# Fitting an antibody to lambda head decoration protein D

A threonine flanked by a serine and an aspartate sits on a loop of bacteriophage lambda head decoration protein D, our target. The starting antibody Fv is modeled with its heavy chain gathered around this threonine and its light chain spread over the neighboring surface.

Target: MNEGFLGRHSLSGERAATDGHPLILQHLPLSAKGKQAALSPGTVMVRVVESGVVGYEPFLSTDADGSMVAVVDTPCDPTGANGEKSALCIVHGCAKEHMLKTGDGVALTDVQLAELAENGIFAV

Starting design: VH: QVQLQQSGPELVKPGVSVKISCKASGYTFTKANMYWVKQRPGQGLEWIGWIKPRSGDTKYNEKFKGKATLTADTSSSTASMQLSSLTSEDSAVYFCARFKRPEDTYWGQGTSVTVSS VL: DIVLTQSPASLAVSLGQRATISCRASESVEYDGINNLNWYQQKPGQPPKLLIYRANFLQSGIPARFSGSGSRTDFTLTINPVEADDVATYYCQQEFKGLATFGSGTKLEIK

Folding the sequences together gives this model.
Amino acid sequence: MNEGFLGRHSLSGERAATDGHPLILQHLPLSAKGKQAALSPGTVMVRVVESGVVGYEPFLSTDADGSMVAVVDTPCDPTGANGEKSALCIVHGCAKEHMLKTGDGVALTDVQLAELAENGIFAV
Amino acid sequence: QVQLQQSGPELVKPGVSVKISCKASGYTFTKANMYWVKQRPGQGLEWIGWIKPRSGDTKYNEKFKGKATLTADTSSSTASMQLSSLTSEDSAVYFCARFKRPEDTYWGQGTSVTVSS
Amino acid sequence: DIVLTQSPASLAVSLGQRATISCRASESVEYDGINNLNWYQQKPGQPPKLLIYRANFLQSGIPARFSGSGSRTDFTLTINPVEADDVATYYCQQEFKGLATFGSGTKLEIK
Repeated sequence: MNEGFLGRHSLSGERAATDGHPLILQHLPLSAKGKQAALSPGTVMVRVVESGVVGYEPFLSTDADGSMVAVVDTPCDPTGANGEKSALCIVHGCAKEHMLKTGDGVALTDVQLAELAENGIFAV
Repeated sequence: QVQLQQSGPELVKPGVSVKISCKASGYTFTKANMYWVKQRPGQGLEWIGWIKPRSGDTKYNEKFKGKATLTADTSSSTASMQLSSLTSEDSAVYFCARFKRPEDTYWGQGTSVTVSS
Repeated sequence: DIVLTQSPASLAVSLGQRATISCRASESVEYDGINNLNWYQQKPGQPPKLLIYRANFLQSGIPARFSGSGSRTDFTLTINPVEADDVATYYCQQEFKGLATFGSGTKLEIK
């Protein structure tokens, strides 16, 4: 499905989802830390639970194994007075391998790509 | 309540190896990483490396490659650091820290290693 | 590895005045608008205590007289006003792309 008013994928950010593959997209609520800066397509996300509230934030190179659960699909800017409170993420389906990265800009290792695949997110 | 209990002080001779342990409790051991930091008396802090207990994956400060070896035993919730070929430069306090993010970090009490000639 | 250069190495400040400590990184520590630079306080015989993370976010339980600023390669810790309890050594620390380093430290004294 086309996502924007300005035409198919012509906005300033490329999306992480591949074309033509089935996928499940969800708007995932951002944690307080997930709202601290813009989220670029391909950023891998972790789930956190604080005081019973589920939120999502970028996976960092130093995060523990087994925590990667989603990939940001399209650009998200949660900063500012009108900042977005959720990010549109791939939770199942195919993502562009060259766009996959940690929240601190590191490409995923083969082991990390295998972990994403176990969670239903396949790098192509 | 997160707690890290490090092994006791070590007094060792040059040229031998020593193993420092860090036993974790109060959290799921595989859901956080373990950092190691060195501090010589009156000196600054030096990052040694980290280990991810689930996979055994490690990362080292280049300065400590060949000197320090990090391991983790998930069955005992214990991270360990072995220091090899000890010299007087290795005399220091060594800290472990359970690390998820800077703002979510718990430190061990430190282990003093003294290398005497 | 990213080298962090702190200045000054020591600093003497009167009670009630401003202390300013700088940290320069040999490479940018910024990604997606996040500056991966932290500030720690350490008193003798204690492990380090986090003051500021991601350059300018105040850690829970730290007084608002501590603040951080800067971006990319140049960062500043400001203590204003300085109180007697602030006598300690201060370290900047980067934690970026799976690596970490500490600055050389700045000792703060009351004059």

All structures and binding changes here come from computer prediction, and none has been measured. Antibody residues carry H: or L: for the heavy or light chain and are numbered sequentially along each. Residues without a prefix, like that threonine, Thr62, belong to the target. Each trial mutates the best design so far, called the reference.

## 1. H:R54K + H:R101K

H:Arg54 rests against Asp65. H:Arg101, in CDR-H3, forms salt bridges with Glu57 and Asp63, hydrogen-bonds to the Pro58 backbone and touches Leu60. Modeling suggests that the double mutant loses much of its affinity.

H:Lys54 still meets Asp65, but H:Lys101 keeps only the Glu57 bridge and sits near the like charge of Lys33. Lysine probably cannot span as many partners as arginine's broad guanidinium group.

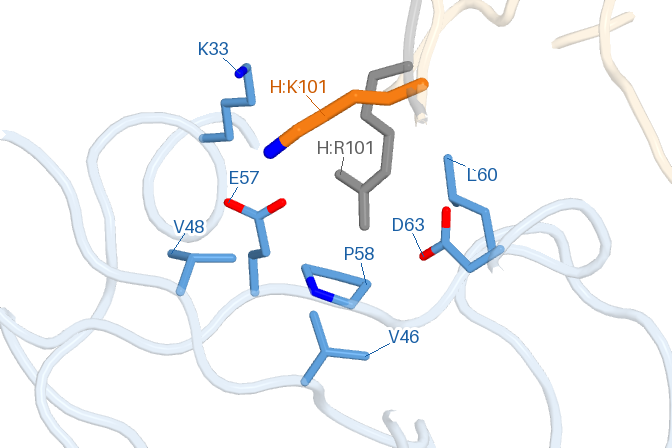
H:R101K near Lys33, Glu57, Pro58 and Asp63, with the old side chain gray, the new one orange and the target blue. Dashes in these pictures mark polar contacts in a single prediction; the text follows the consensus of the predictions, so the two can differ.

## 2. H:K31N + H:F99Q

H:Lys31 only grazes Ala64, while H:Phe99 lies against Thr62. This variant's predicted binding is stronger than the reference's, so both mutations carry forward.

Neither new residue makes much contact. Nearby, H:Asn33 settles against Ala64, H:Lys52 gains a salt bridge with Asp65, and H:Ser55 trades its bonds to Asp65 for contact with Val111. The benefit may lie in this rearrangement.

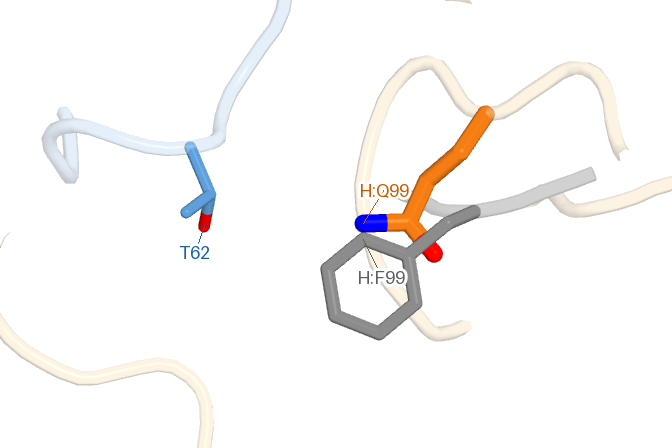
H:F99Q beside Thr62.

## 3. H:R101L

In the new reference, H:Arg101's only notable interaction is its closeness to the positive Lys33. According to the prediction, the leucine variant binds far worse.

H:Leu101 lies against Asp63. A hydrocarbon side chain may suit this acidic neighborhood poorly, though the contacts alone don't explain so large a drop.

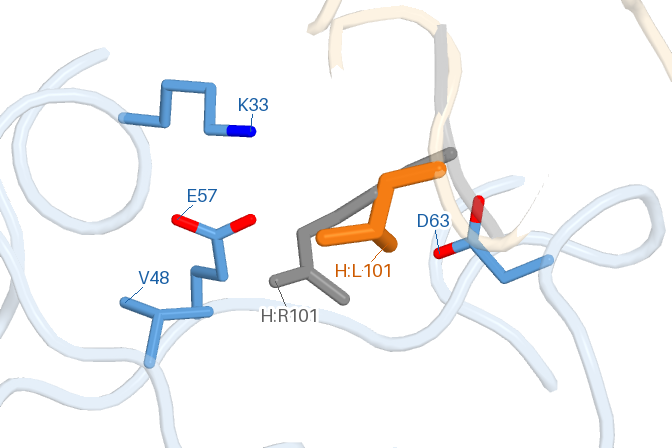
H:R101L among Lys33, Val48, Glu57 and Asp63.

## 4. H:K100P + L:D32Q

H:Lys100 touches Ala64 and shares a backbone hydrogen bond with it. L:Asp32 hydrogen-bonds to Ser40 and pairs with Lys101. In the model, these mutations cost affinity.

H:Pro100 merely brushes Asp63, and L:Gln32 keeps Ser40 but loses the salt bridge. Proline has no backbone NH to donate and glutamine has no charge, so either could be responsible.

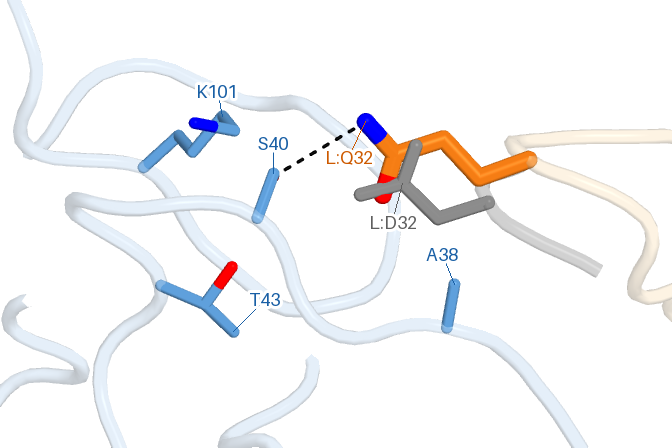
L:D32Q near Ala38, Ser40 and Lys101.

## 5. L:I34L

L:Ile34, in CDR-L1, contacts Pro58. With leucine here, computed binding is stronger, and this variant becomes the reference.

L:Leu34 reaches Gln36 and Ala37 as well as Pro58. L:Asp32 gives up Lys101 but gains backbone bonds to Ala38 and Ser40. Leucine branches farther from the backbone than isoleucine, which may let the loop sit more snugly.

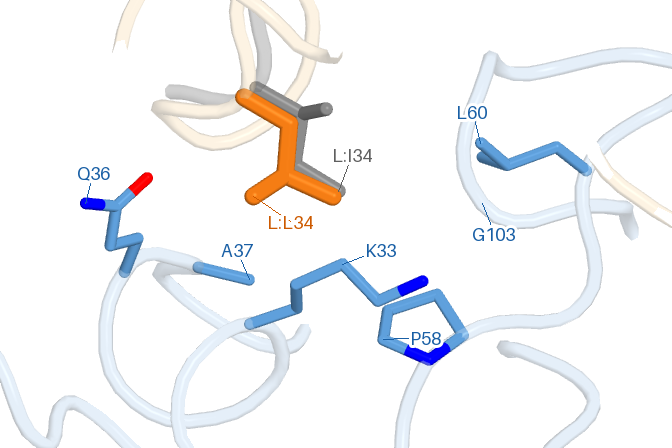
L:I34L among Gln36, Ala37, Pro58 and Leu60.

## 6. H:D57P + L:D32S

H:Asp57 is at the fringe, just reaching Thr109, while L:Asp32 bonds to Ala38 and Ser40. The prediction has this variant binding worse than the reference.

H:Pro57 finds no lasting partner. L:Ser32 holds Ala38 but lets go of Ser40, perhaps because it is too short, although the proline could also disturb CDR-H2.

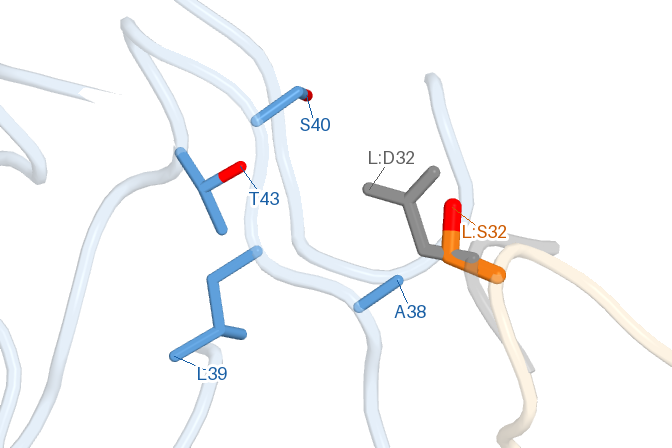
L:D32S beside Ala38 and Ser40.

## 7. H:R101N

H:Arg101 now bridges to Glu57 while remaining close to Lys33. Modeling suggests that the antibody loses affinity with asparagine here.

H:Asn101 only skims Asp63. Polarity alone seems insufficient, since a short, neutral amide cannot replace the salt bridge.

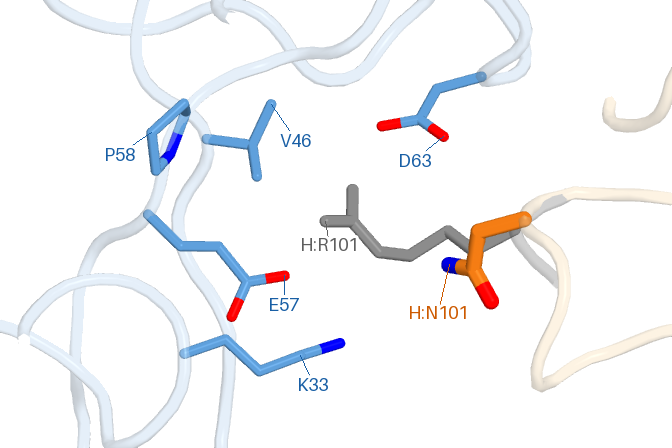
H:R101N near Lys33, Glu57 and Asp63.

## 8. L:D32F + L:R54D

L:Asp32 holds Ala38 and Ser40, and L:Arg54 lies against Leu60 and the like-charged Lys33. Predicted binding for this pair is weaker than the reference's.

L:Asp54 forms a salt bridge with Lys33 but leaves Leu60, and L:Phe32 touches Ala38 with no hydrogen bonds. The new charge pairing apparently cannot make up for those losses.

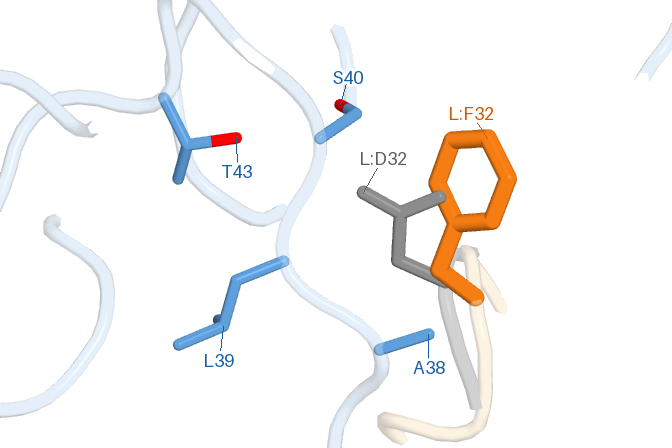
L:D32F beside Ala38 and Ser40.

## 9. H:P102Y + L:K97N

H:Pro102 hardly meets Asp63. L:Lys97 lies along Asp104 and Val106, with its backbone bonded to Asp104. According to the prediction, the variant binds far worse.

H:Tyr102 reaches Lys33 and Leu60, but L:Asn97 keeps only faint contacts. Losing lysine's long chain could be costly, as could removing a proline that may shape CDR-H3.

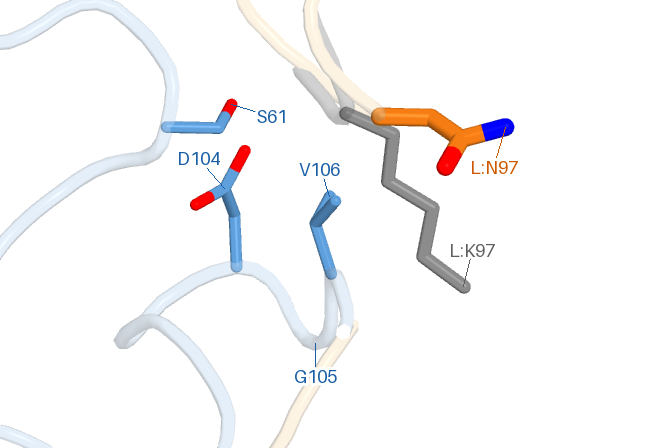
L:K97N near Ser61, Asp104 and Val106.

## 10. L:L34I + L:K97R

L:Leu34 covers Gln36, Ala37 and Pro58, and L:Lys97 covers Asp104 and Val106. Modeling points to a loss of affinity.

L:Arg97 preserves lysine's contacts and adds a bond to the Asp104 backbone. L:Ile34 retreats to Pro58 alone, and L:Asp32 loses the backbone bonds it gained in trial 5, making isoleucine the likelier cause.

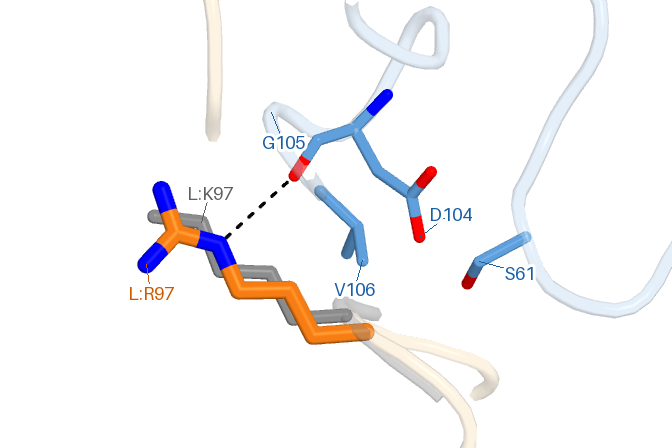
L:K97R near Asp104 and Val106.

## 11. L:Y31F + L:D32F

L:Tyr31 hydrogen-bonds to Lys101 and rests on Asp104 and Gly105, while L:Asp32 bonds to Ala38 and Ser40. This variant's computed binding is far weaker.

Both phenylalanines touch the target, but the bonds to Lys101 and Ser40 vanish, and L:Leu34 loses its contacts. CDR-L1 may need these polar groups to stay seated.

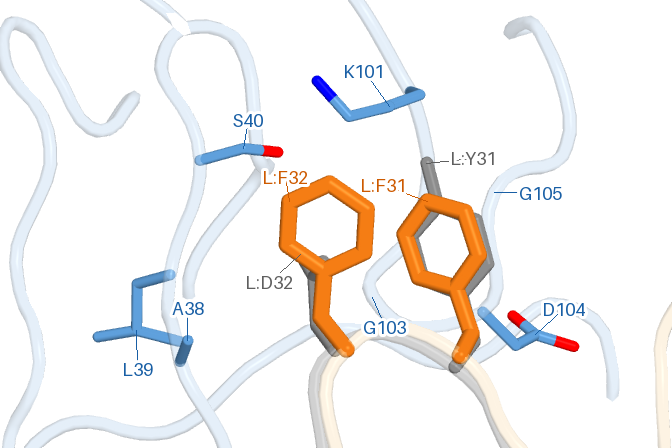
L:Y31F + L:D32F near Ala38, Ser40, Lys101 and Asp104.

## 12. H:K100I + L:G98L

H:Lys100 touches Ala64 and bonds to it backbone to backbone. L:Gly98 offers only a backbone bond to Ser61. The prediction has this variant binding better, and it becomes the reference.

Both backbone bonds survive, and L:Leu98 adds contact with Ser61 and Val106. L:Glu95 gains a hydrogen bond to Thr62, while L:Leu34 shifts from Gln36 and Ala37 to Leu60. Filling the space beside Val106 plausibly helps, though neither mutation is tested alone.

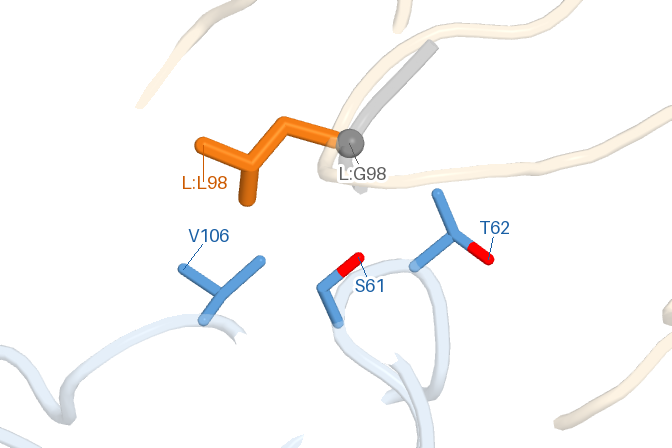
L:G98L among Ser61, Thr62 and Val106.

## 13. H:K52Y + L:L99I

H:Lys52 bonds to the backbones of Ser61 and Asp63 and pairs with Asp65. L:Leu99 just brushes Thr62. Modeling suggests a large loss of affinity.

The model cannot place this variant reliably, so there are no new contacts to read. Tyrosine lacks the charged amine that ties those partners together, making it the likelier problem.

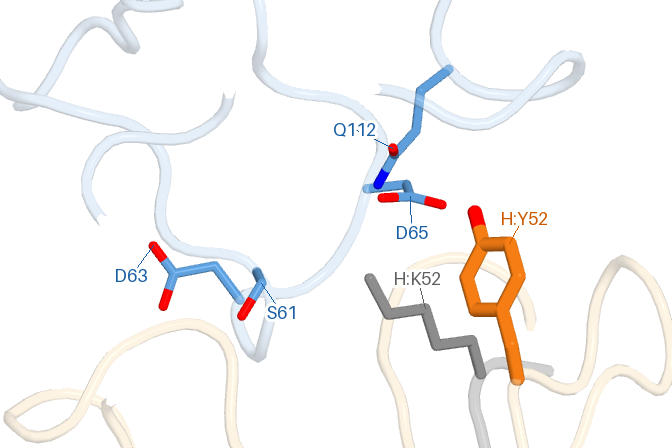
H:K52Y, laid onto the reference's pose, near Ser61, Asp63 and Asp65.

## 14. H:Y35L + L:G33M

H:Tyr35 makes light contact with Thr62, as L:Gly33 does with Gln36 and Ala37. Predicted binding is on par with the reference, which stays in place.

L:Met33 reaches Ala38 and Thr79, but H:Leu35 has no steady partner and L:Glu95 loses its bond to Thr62. Gains and losses may cancel.

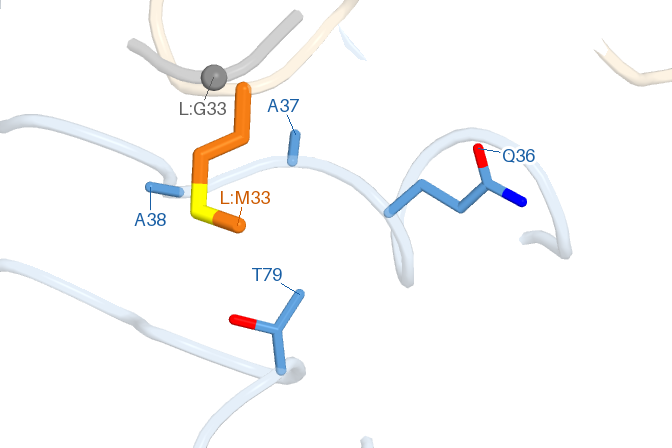
L:G33M near Gln36, Ala37, Ala38 and Thr79.

## 15. L:L34V

L:Leu34 sits against Pro58 and Leu60. According to the prediction, the valine variant binds worse.

L:Val34 touches only Gln36, and L:Asp32 loses its backbone bond to Ala38. Like isoleucine, valine branches close to the backbone, and it is probably also too short to reach the hydrophobic patch.

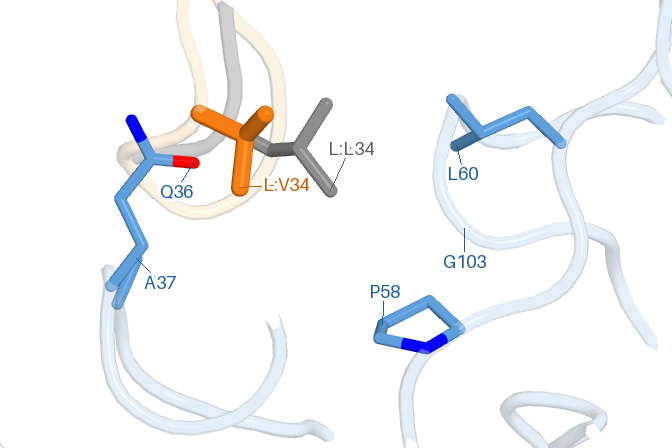
L:L34V among Gln36, Pro58 and Leu60.

## 16. H:K52I + H:Q99L

H:Lys52 links Ser61, Asp63 and Asp65, while H:Gln99 grazes Thr62 and Ala64. The modeled affinity falls sharply.

No dependable pose emerges. Isoleucine offers neither charge nor side-chain hydrogen bonds, which fits the reading of trial 13, although H:Leu99 may contribute.

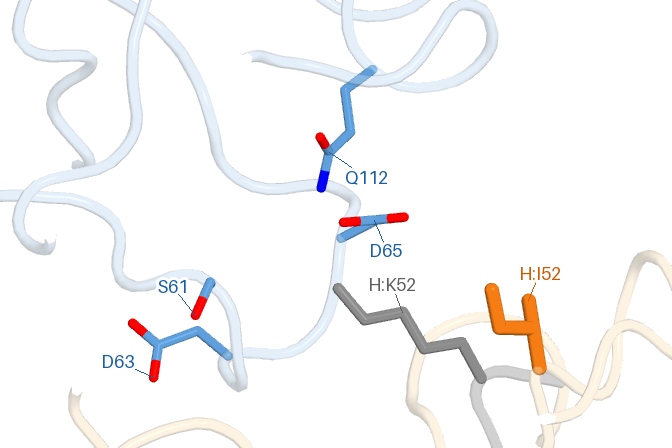
H:K52I, laid onto the reference's pose, near Ser61, Asp63 and Asp65.

## 17. H:A32Y + H:R101F

H:Ala32 lightly touches Ala64, and H:Arg101 now only skirts Val46, Val48, Glu57 and Asp63. This variant's predicted binding is far weaker.

Its placement is too uncertain to show contacts. Phenylalanine may be ill suited to the acidic surroundings, or tyrosine may crowd CDR-H1.

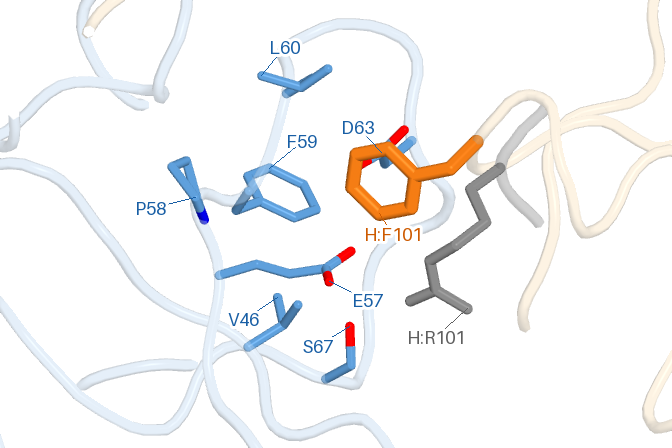
H:A32Y's partner mutation H:R101F, laid onto the reference's pose, near Val46, Glu57 and Asp63.

## The final design

The best design is the reference from trial 12, carrying H:K31N + H:F99Q + H:K100I + L:I34L + L:G98L. It is predicted to bind far better than the start, with a confidently modeled interface.

Final design: VH: QVQLQQSGPELVKPGVSVKISCKASGYTFTNANMYWVKQRPGQGLEWIGWIKPRSGDTKYNEKFKGKATLTADTSSSTASMQLSSLTSEDSAVYFCARQIRPEDTYWGQGTSVTVSS VL: DIVLTQSPASLAVSLGQRATISCRASESVEYDGLNNLNWYQQKPGQPPKLLIYRANFLQSGIPARFSGSGSRTDFTLTINPVEADDVATYYCQQEFKLLATFGSGTKLEIK

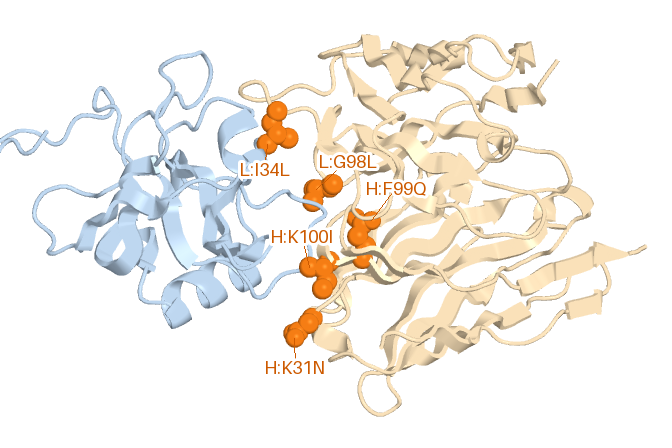
The final complex, with the target pale blue, the antibody pale orange and the side chains that differ from the start as orange spheres.

## What this target wants

The predictions favor polar partners for the loop from Ser61 to Asp65. H:Lys52 supplies a positive charge and hydrogen bonds, H:Asn33 and L:Glu95 bond to Thr62, and the backbone of H:Ile100 pairs with Ala64. They also favor arginine at H:101, near Glu57 and Asp63. Its modeled contacts vary, yet every variant replacing it fares worse.

On the light chain, the predictions favor leucine at L:34 for Pro58 and Leu60, and probably at L:98 for Val106. Around these, they support keeping L:Tyr31 for Lys101, L:Asp32 for Ser40 and the long L:Lys97 along Asp104 and Val106, though these three were only changed alongside other mutations.

The changes to avoid, by the same predictions, are uncharged residues at H:52 or H:101, isoleucine or valine at L:34, and swaps that give up hydrogen bonds for bulk in CDR-L1.